# Designing a minibinder for a YqcC-like protein

The target is a YqcC-like domain-containing protein from Gammaproteobacteria.

Target sequence: MSTKHQQLPLLLNALTTALRASNLWQIEQPSTSALASRQPFCIDTLSFAQWLQFIFIEKMQEMLKKNLALPTQISLCPMAEEAFKEKGNTAAELINVIADIDELLSGKREQHLYVR

Starting binder: NLKKKIKKTEKKLEKAKKKFLKLAKLLGVKPKYKNVEEIMEDEEESGLGPPGFSPKKPKKPPKNYKELLEKAYKYQRKVGRYYVRYYQLKKKLQ

Co-folded model of the target and the binder:
Amino acid sequence: MSTKHQQLPLLLNALTTALRASNLWQIEQPSTSALASRQPFCIDTLSFAQWLQFIFIEKMQEMLKKNLALPTQISLCPMAEEAFKEKGNTAAELINVIADIDELLSGKREQHLYVR
Amino acid sequence: NLKKKIKKTEKKLEKAKKKFLKLAKLLGVKPKYKNVEEIMEDEEESGLGPPGFSPKKPKKPPKNYKELLEKAYKYQRKVGRYYVRYYQLKKKLQ
């Protein structure tokens, strides 16, 4: 069992908590057509927060459950900083958790806002 | 004002895409990709569709390979930021 497989569940839980604390977690699921977008990140139909909640977290949890190889080239933090810039400090923990996930999976942390 | 911001962001996005693809060619990425979106959709290269770039190191890399790779990552990050900004602005227009 790799370090990534051991630590990613903890970071996905932290991501869920941070999305809720930032008031970005939603109860209603997006439409089936929105979730089926063929654009990267469902960028045309979902907010980045919705993509994290309904696509990214779900897919990572499935890969962990099936003991599949995890992505090794991921850089979500720059997109998250742009997507959540108007939230200000309310999104600080969310940005840090996303940067933690980038660092765990890719070995790189490209963070400019709210650096701990 | 909003339409002007969208146009400006589109120009920055296209410039960043061009620079990224040029650097990817210099790093030896096979020319099967016509645009950044195809790289992002390639599950083997990107995983879950985040902006990803994972070139295989060539057997005889150029001496400046590290510099080229870091520049490619720089522009990959810019593509991601402008991609989000562009679509967020477009959504406000609707």

All structures and binding effects here, however believable, are computed rather than measured.

## 1. Glycine 47

What does p.Gly47Ser, in the binder's second helix, do to the starting design?

Computed binding is essentially unchanged. Neither glycine nor serine holds a steady contact with the target, although binder Pro51 now rests against target Ile74. The starting design remains the baseline.

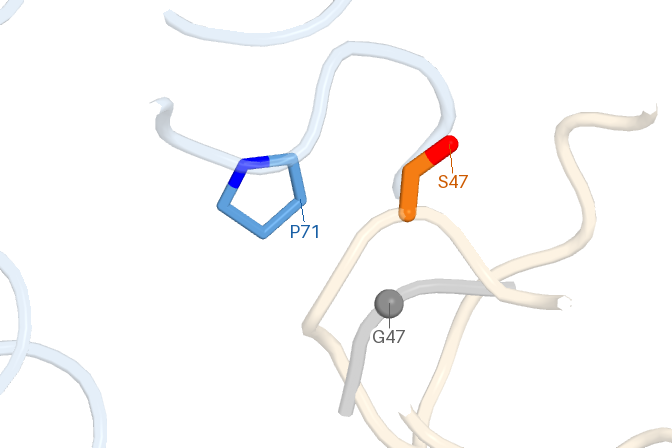
Close-up of p.Gly47Ser near target Pro71, with the old side chain gray, the new one orange and target residues blue. These views use one predicted model apiece and draw its polar contacts as dashes; the discussion ignores those that don't recur across predictions.

## 2. Glycine 47 and serine 54

What happens when p.Gly47Ser/p.Ser54Pro pairs that replacement with a loop proline?

This candidate is a better predicted binder and becomes the baseline. Pro54 only grazes target Gln73, where Ser54 rested, while Ser47 now packs there. Binder Leu48 leaves target Lys59, meets Ile74 and forms a backbone hydrogen bond with Gln73. Since Ser47 alone is neutral, proline probably helps by restricting the loop, though it may need the serine.

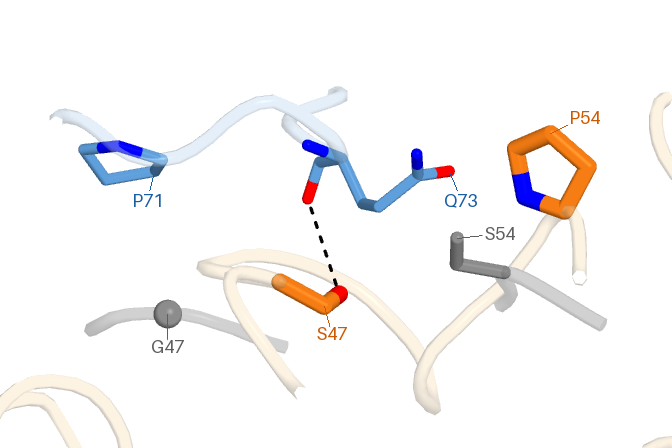
The p.Gly47Ser/p.Ser54Pro pair beside target Pro71 and Gln73.

## 3. Glycine 52

How does another loop proline, p.Gly52Pro, fare?

It brings a large predicted loss. Pro52 reaches target Gln73, where glycine had no lasting contact, but binder Leu48 loses its backbone hydrogen bond to Gln73 and its packing against Ile74. The loop may need a shape that glycine allows and proline forbids.

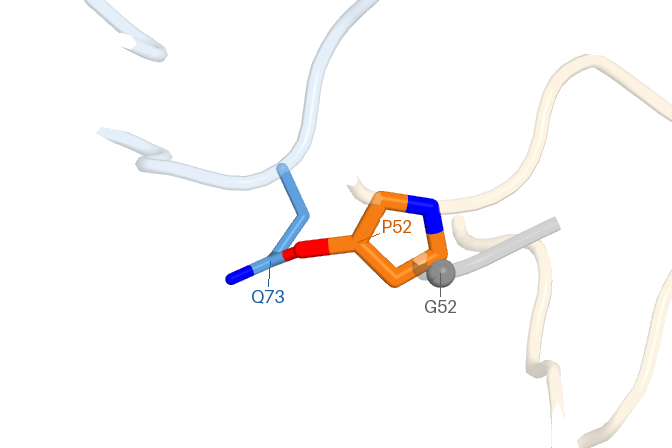
Target Gln73 and p.Gly52Pro, with the old binder overlaid on the new pose.

## 4. Tyrosine 83

What follows from removing a hydroxyl in the binder's third helix with p.Tyr83Phe?

Computed binding goes down. Both rings lie against target Pro40 and Ile43, and binder Glu70 even gains a salt bridge to target Lys108. The contacts do not explain the loss, though the hydroxyl may suit this partly polar loop.

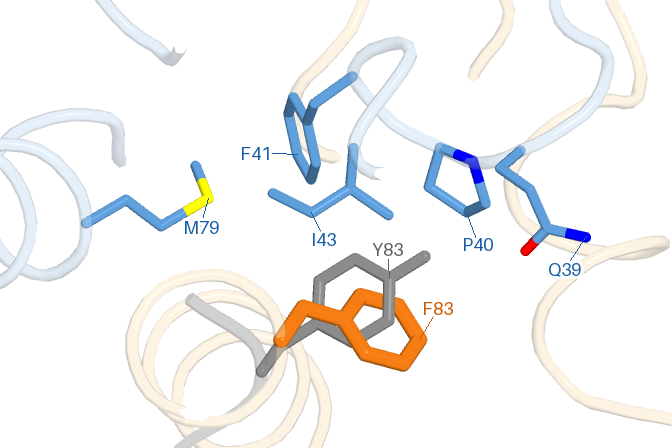
The site of p.Tyr83Phe among target Gln39, Pro40, Phe41, Ile43 and Met79.

## 5. Arginine 77

What is the effect of p.Arg77Met, also in the third helix?

The modelled interaction gets much weaker. Arginine lies against target Pro78 and forms a salt bridge with Glu110. Uncharged methionine instead meets target Phe41, Ile74 and Ser75 in a different pose, suggesting that the charge pair helps position the binder.

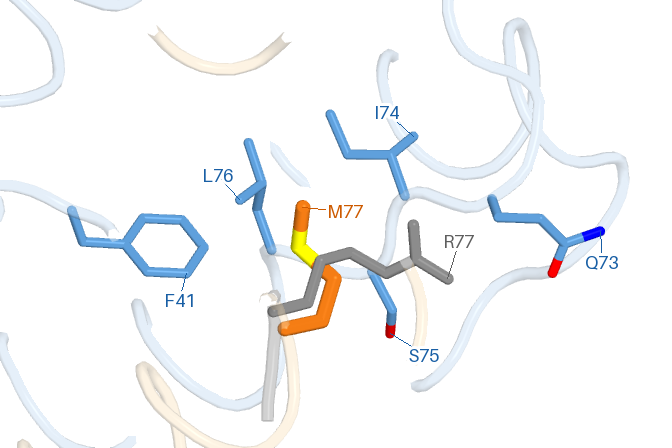
Target Phe41, Ile74 and Ser75 around p.Arg77Met, with the old binder overlaid on the new pose.

## 6. Phenylalanine 53 and tyrosine 87

How does the binder respond to p.Phe53Met/p.Tyr87Arg, in the loop and third helix?

It becomes a far poorer predicted binder, with no reliable placement on the target. In the baseline, Phe53 only brushes target Gln73, while Tyr87 covers Ile43. Exchanging a ring for a charge beside that hydrophobic residue could be costly, but neither replacement is tested alone.

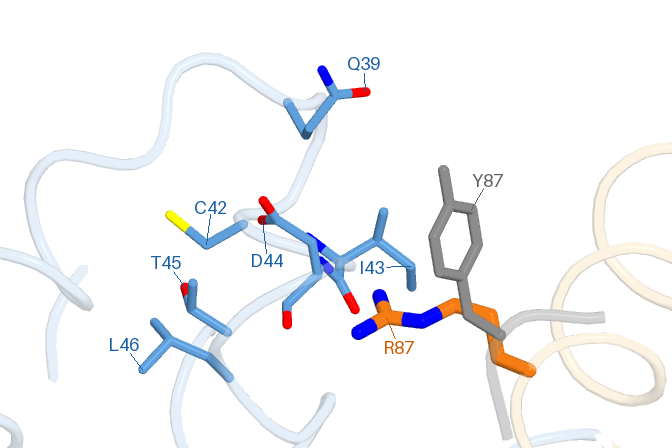
The p.Tyr87Arg replacement near target Ile43 and Asp44, placed on the baseline pose.

## 7. Glutamate 70

What does shortening a third-helix acid with p.Glu70Asp do?

Computed binding stays about level, and the baseline is kept. Neither acid engages the target steadily, which may explain the tolerance. Binder Pro50 picks up a contact with target Phe41, to no evident benefit.

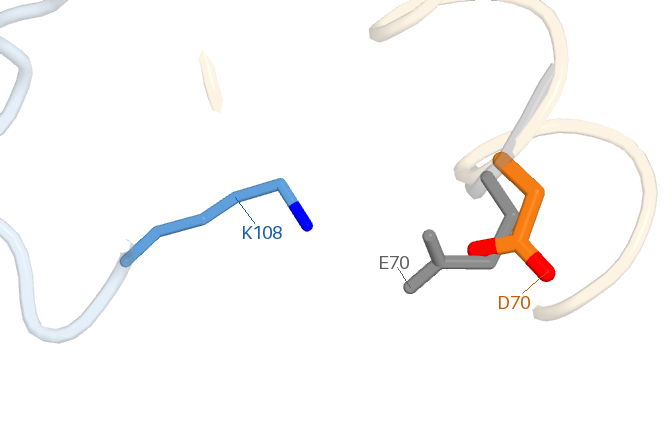
A view of p.Glu70Asp and target Lys108.

## 8. Valine 84 and arginine 85

What comes of changing third-helix neighbours with p.Val84Ala/p.Arg85Glu?

The predicted loss is large, and the docking becomes uncertain. Baseline Val84 nestles against target Met79, Glu82 and Ala83, and Arg85 forms a salt bridge with Glu82. Alanine offers less packing surface and glutamate could repel Glu82, so either or both may be responsible.

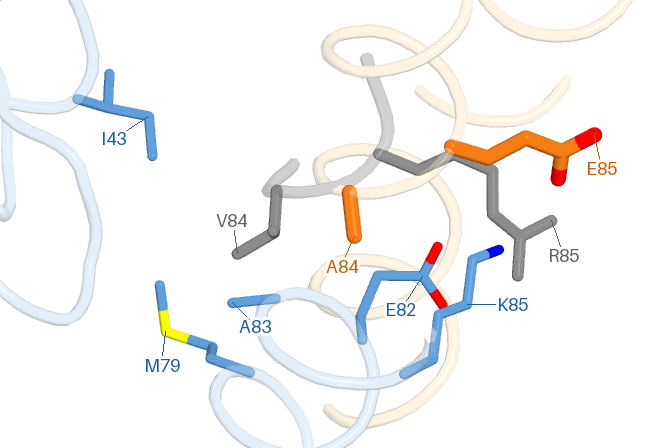
The p.Val84Ala/p.Arg85Glu pair near target Met79, Glu82 and Ala83, placed on the baseline pose.

## 9. Glutamate 70 and lysine 91

How does p.Glu70Asp/p.Lys91Asp, with both sites in the third helix, compare?

Computed binding drops sharply, and no dependable pose emerges. Baseline Lys91 hydrogen-bonds to the backbone of target Ile43 and Leu46, whereas aspartate is shorter and cannot donate to backbone carbonyls. Because p.Glu70Asp alone is neutral, the lysine replacement is the likely cause.

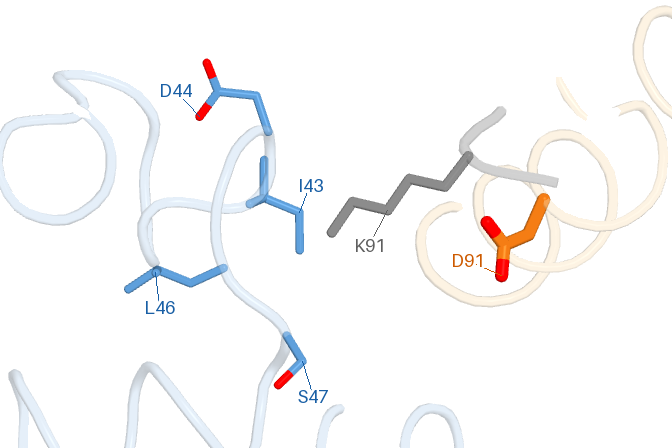
The p.Lys91Asp replacement near target Ile43, Asp44 and Leu46, placed on the baseline pose.

## 10. Tyrosine 73

What does p.Tyr73Leu do in the third helix?

The modelled interaction gets weaker. Tyrosine packs against target Lys108, which leucine scarcely reaches, and binder Leu48 loses touch with target Trp51. A broad ring probably covers lysine's long side chain better.

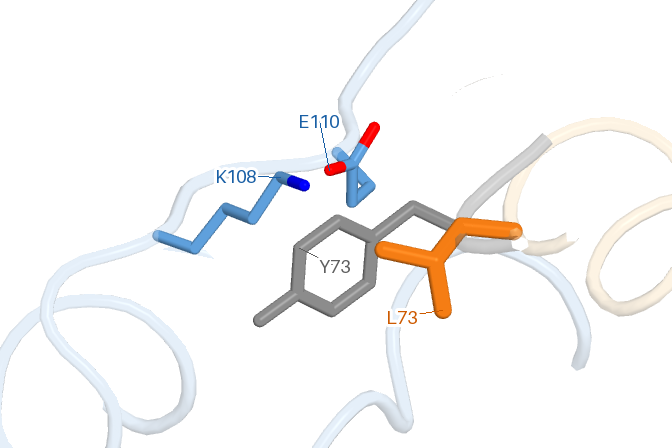
Target Lys108 and Glu110 beside p.Tyr73Leu.

## 11. Phenylalanine 53 and arginine 81

What happens with p.Phe53Tyr/p.Arg81Tyr, which puts tyrosines in the loop and third helix?

This is a much poorer predicted binder, whose position cannot be trusted. Baseline Arg81 lies on target Pro78, forms a salt bridge with Glu81 and hydrogen-bonds to His112. Tyrosine cannot supply that charge, making this the likelier culprit, though the change at the marginally contacting Phe53 may contribute.

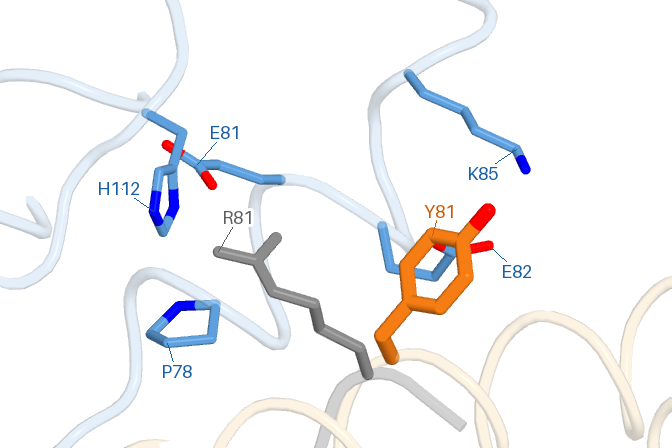
The p.Arg81Tyr replacement near target Pro78, Glu81 and His112, placed on the baseline pose.

## 12. Serine 46 and arginine 85

How does p.Ser46Gly/p.Arg85Leu, spanning the second and third helices, fare?

Computed binding goes down steeply. Glycine gives up serine's faint contacts with the target loop from Leu70 to Gln73, and binder Leu48 leaves target Trp51. Leu85 still touches target Glu82 but cannot form the salt bridge. The two effects cannot be separated here.

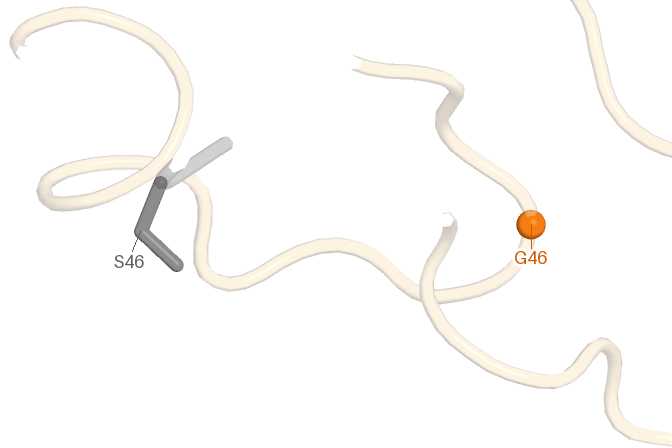
The p.Ser46Gly site, with the old binder overlaid on the new pose and no target residue close enough to draw.

## 13. Arginine 85

What about p.Arg85Lys, which keeps the positive charge?

The result is a large predicted loss. Lysine still rests against target Glu82 but makes no salt bridge, and escaping the nearby like charge of target Lys85 does not compensate. Together with the glutamate and leucine candidates, this suggests that arginine's reach and forked head matter beyond charge alone.

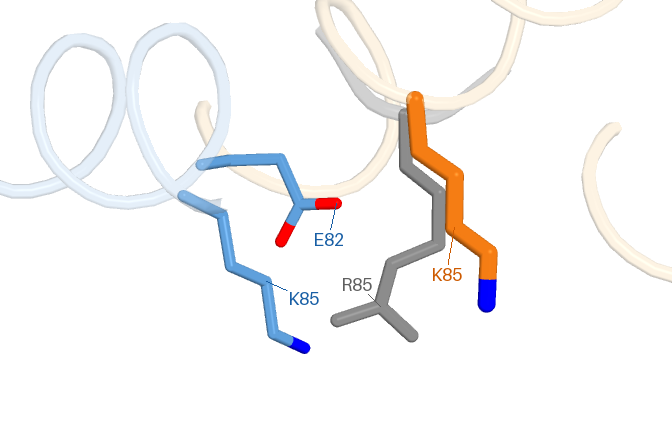
Target Glu82 and Lys85 next to p.Arg85Lys.

## 14. Glutamate 43

What does p.Glu43Tyr do in the second helix?

It gives a large predicted gain and becomes the baseline. Glutamate had no steady partner in the previous baseline, whereas tyrosine packs against target Phe41, Ser75 and Met79 and hydrogen-bonds to the Ser75 backbone. A ring with a polar tip seems well suited to hydrophobic surface bordered by exposed backbone.

The pose shifts, bringing binder Met40 onto target Met79 and binder Glu44 onto target Pro40 and the Phe41 backbone. These additions apparently outweigh the loss of binder Leu48's hydrogen bond to target Gln73 and its packing on Ile74.

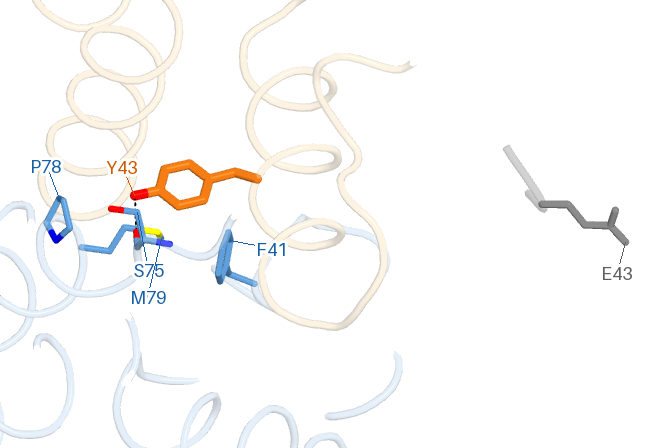
Target Phe41, Ser75, Pro78 and Met79 around p.Glu43Tyr, with the old binder overlaid on the new pose.

## 15. Serine 46

How does another ring in the second helix, p.Ser46Phe, compare?

The modelled interaction becomes far weaker. Serine rests against target Gln73, while phenylalanine reaches Trp51, Phe56, Met60, Pro71 and Ile74. The pose moves, however, and binder Met40 loses target Phe41 and Met79 as binder Glu37 loses target Pro40. The ring appears to win its contacts at the expense of established ones.

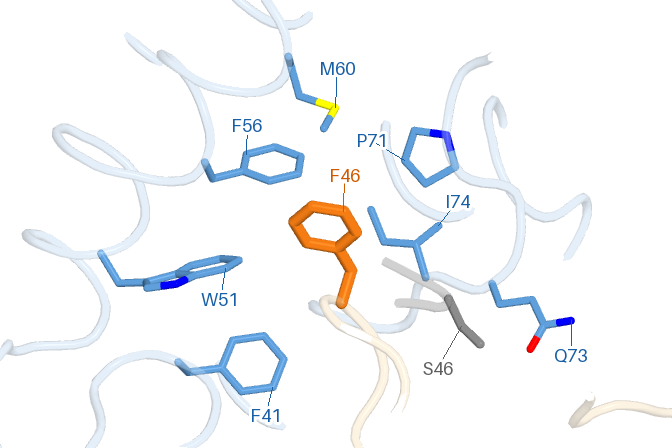
Target Trp51, Phe56, Met60 and Ile74 around p.Ser46Phe, with the old binder overlaid on the new pose.

## 16. Methionine 40

What follows from p.Met40Ile, a hydrophobic exchange in the second helix?

Computed binding falls a long way. Methionine spans target Pro40, Phe41 and Met79, but isoleucine keeps no steady contact. Binder Tyr43 also loses target Phe41 and its hydrogen bond to Ser75. The shorter, branched side chain probably lacks the necessary reach and flexibility.

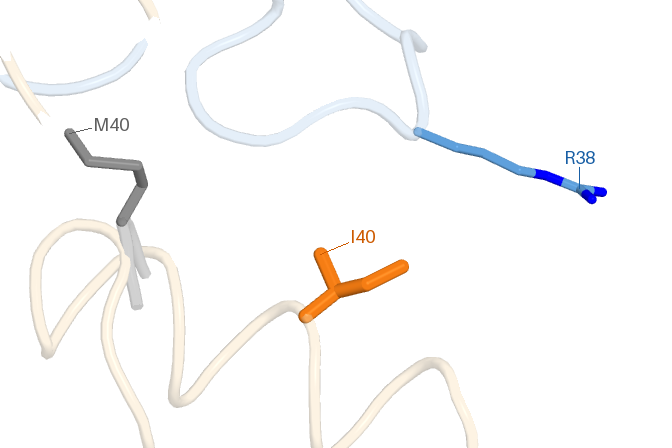
Target Arg38 and p.Met40Ile, with the old binder overlaid on the new pose.

## 17. Glycine 49

What is the effect of p.Gly49Trp in the loop?

The candidate is a far poorer predicted binder. Glycine skims target Met63, Pro71 and Thr72, whereas tryptophan packs against Gln73 and Ile74. Binder Met40 loses target Met79, and binder Tyr43 loses its bond to target Ser75, suggesting that the bulk unseats the neighbouring helix.

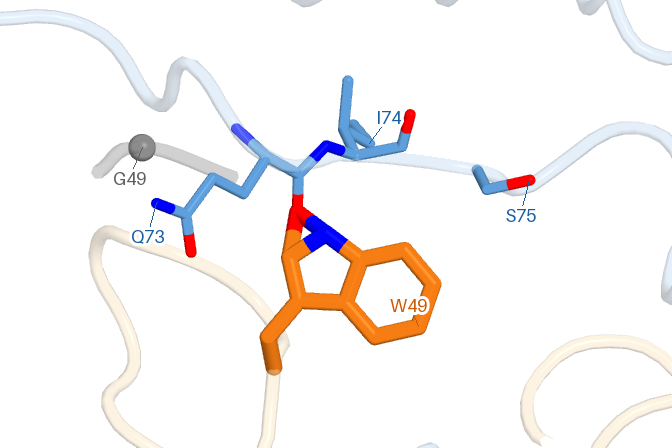
Target Gln73, Ile74 and Ser75 beside p.Gly49Trp, with the old binder overlaid on the new pose.

## 18. Proline 51

How does the loop respond to p.Pro51Val?

A large predicted loss follows. Proline leans on target Gln73, but valine finds no lasting partner. Binder Ser46 also leaves target Gln73, and binder Ser47 leaves target Leu76. Proline's rigid ring may hold this whole stretch in register.

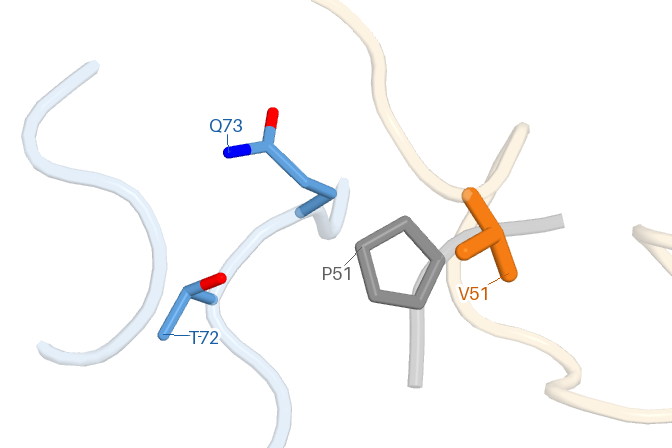
The site of p.Pro51Val near target Thr72 and Gln73.

## What this target wants from a binder

The best design is candidate 14, carrying p.Glu43Tyr/p.Gly47Ser/p.Ser54Pro. It is a far better predicted binder than the start, with a confidently modelled interface.

Final binder: NLKKKIKKTEKKLEKAKKKFLKLAKLLGVKPKYKNVEEIMEDYEESSLGPPGFPPKKPKKPPKNYKELLEKAYKYQRKVGRYYVRYYQLKKKLQ

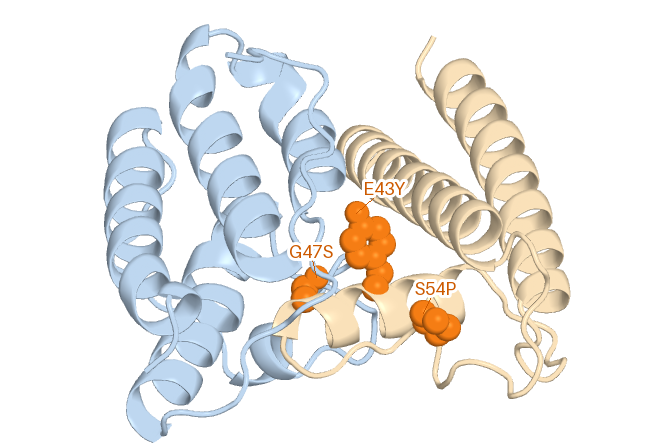
The final complex, with the target pale blue, the binder pale orange and side chains that differ from the start as orange spheres.

In the binder's second helix, the predictions favor a long, flexible Met40 and a hydrogen-bonding aromatic Tyr43 against target Phe41 and Met79. Binder Leu48 covers target Trp51 and Phe56. Nearby, they favor small residues at binder positions 46 and 49, glycine at 52, and prolines at 51 and 54, the last tested only alongside Ser47.

In the third helix, they favor arginines at 77, 81 and 85, facing target Glu110, Glu81 and Glu82 respectively, and tyrosines at 73 and 83. Binder Val84, Tyr87 and Lys91 also look worth keeping, although the evidence for these and Arg81 comes from paired replacements.

The predictions discourage removing those charges, assuming that a similar side chain will do, or adding bulk that gains local contacts while pulling binder Met40 or Tyr43 from its target partners.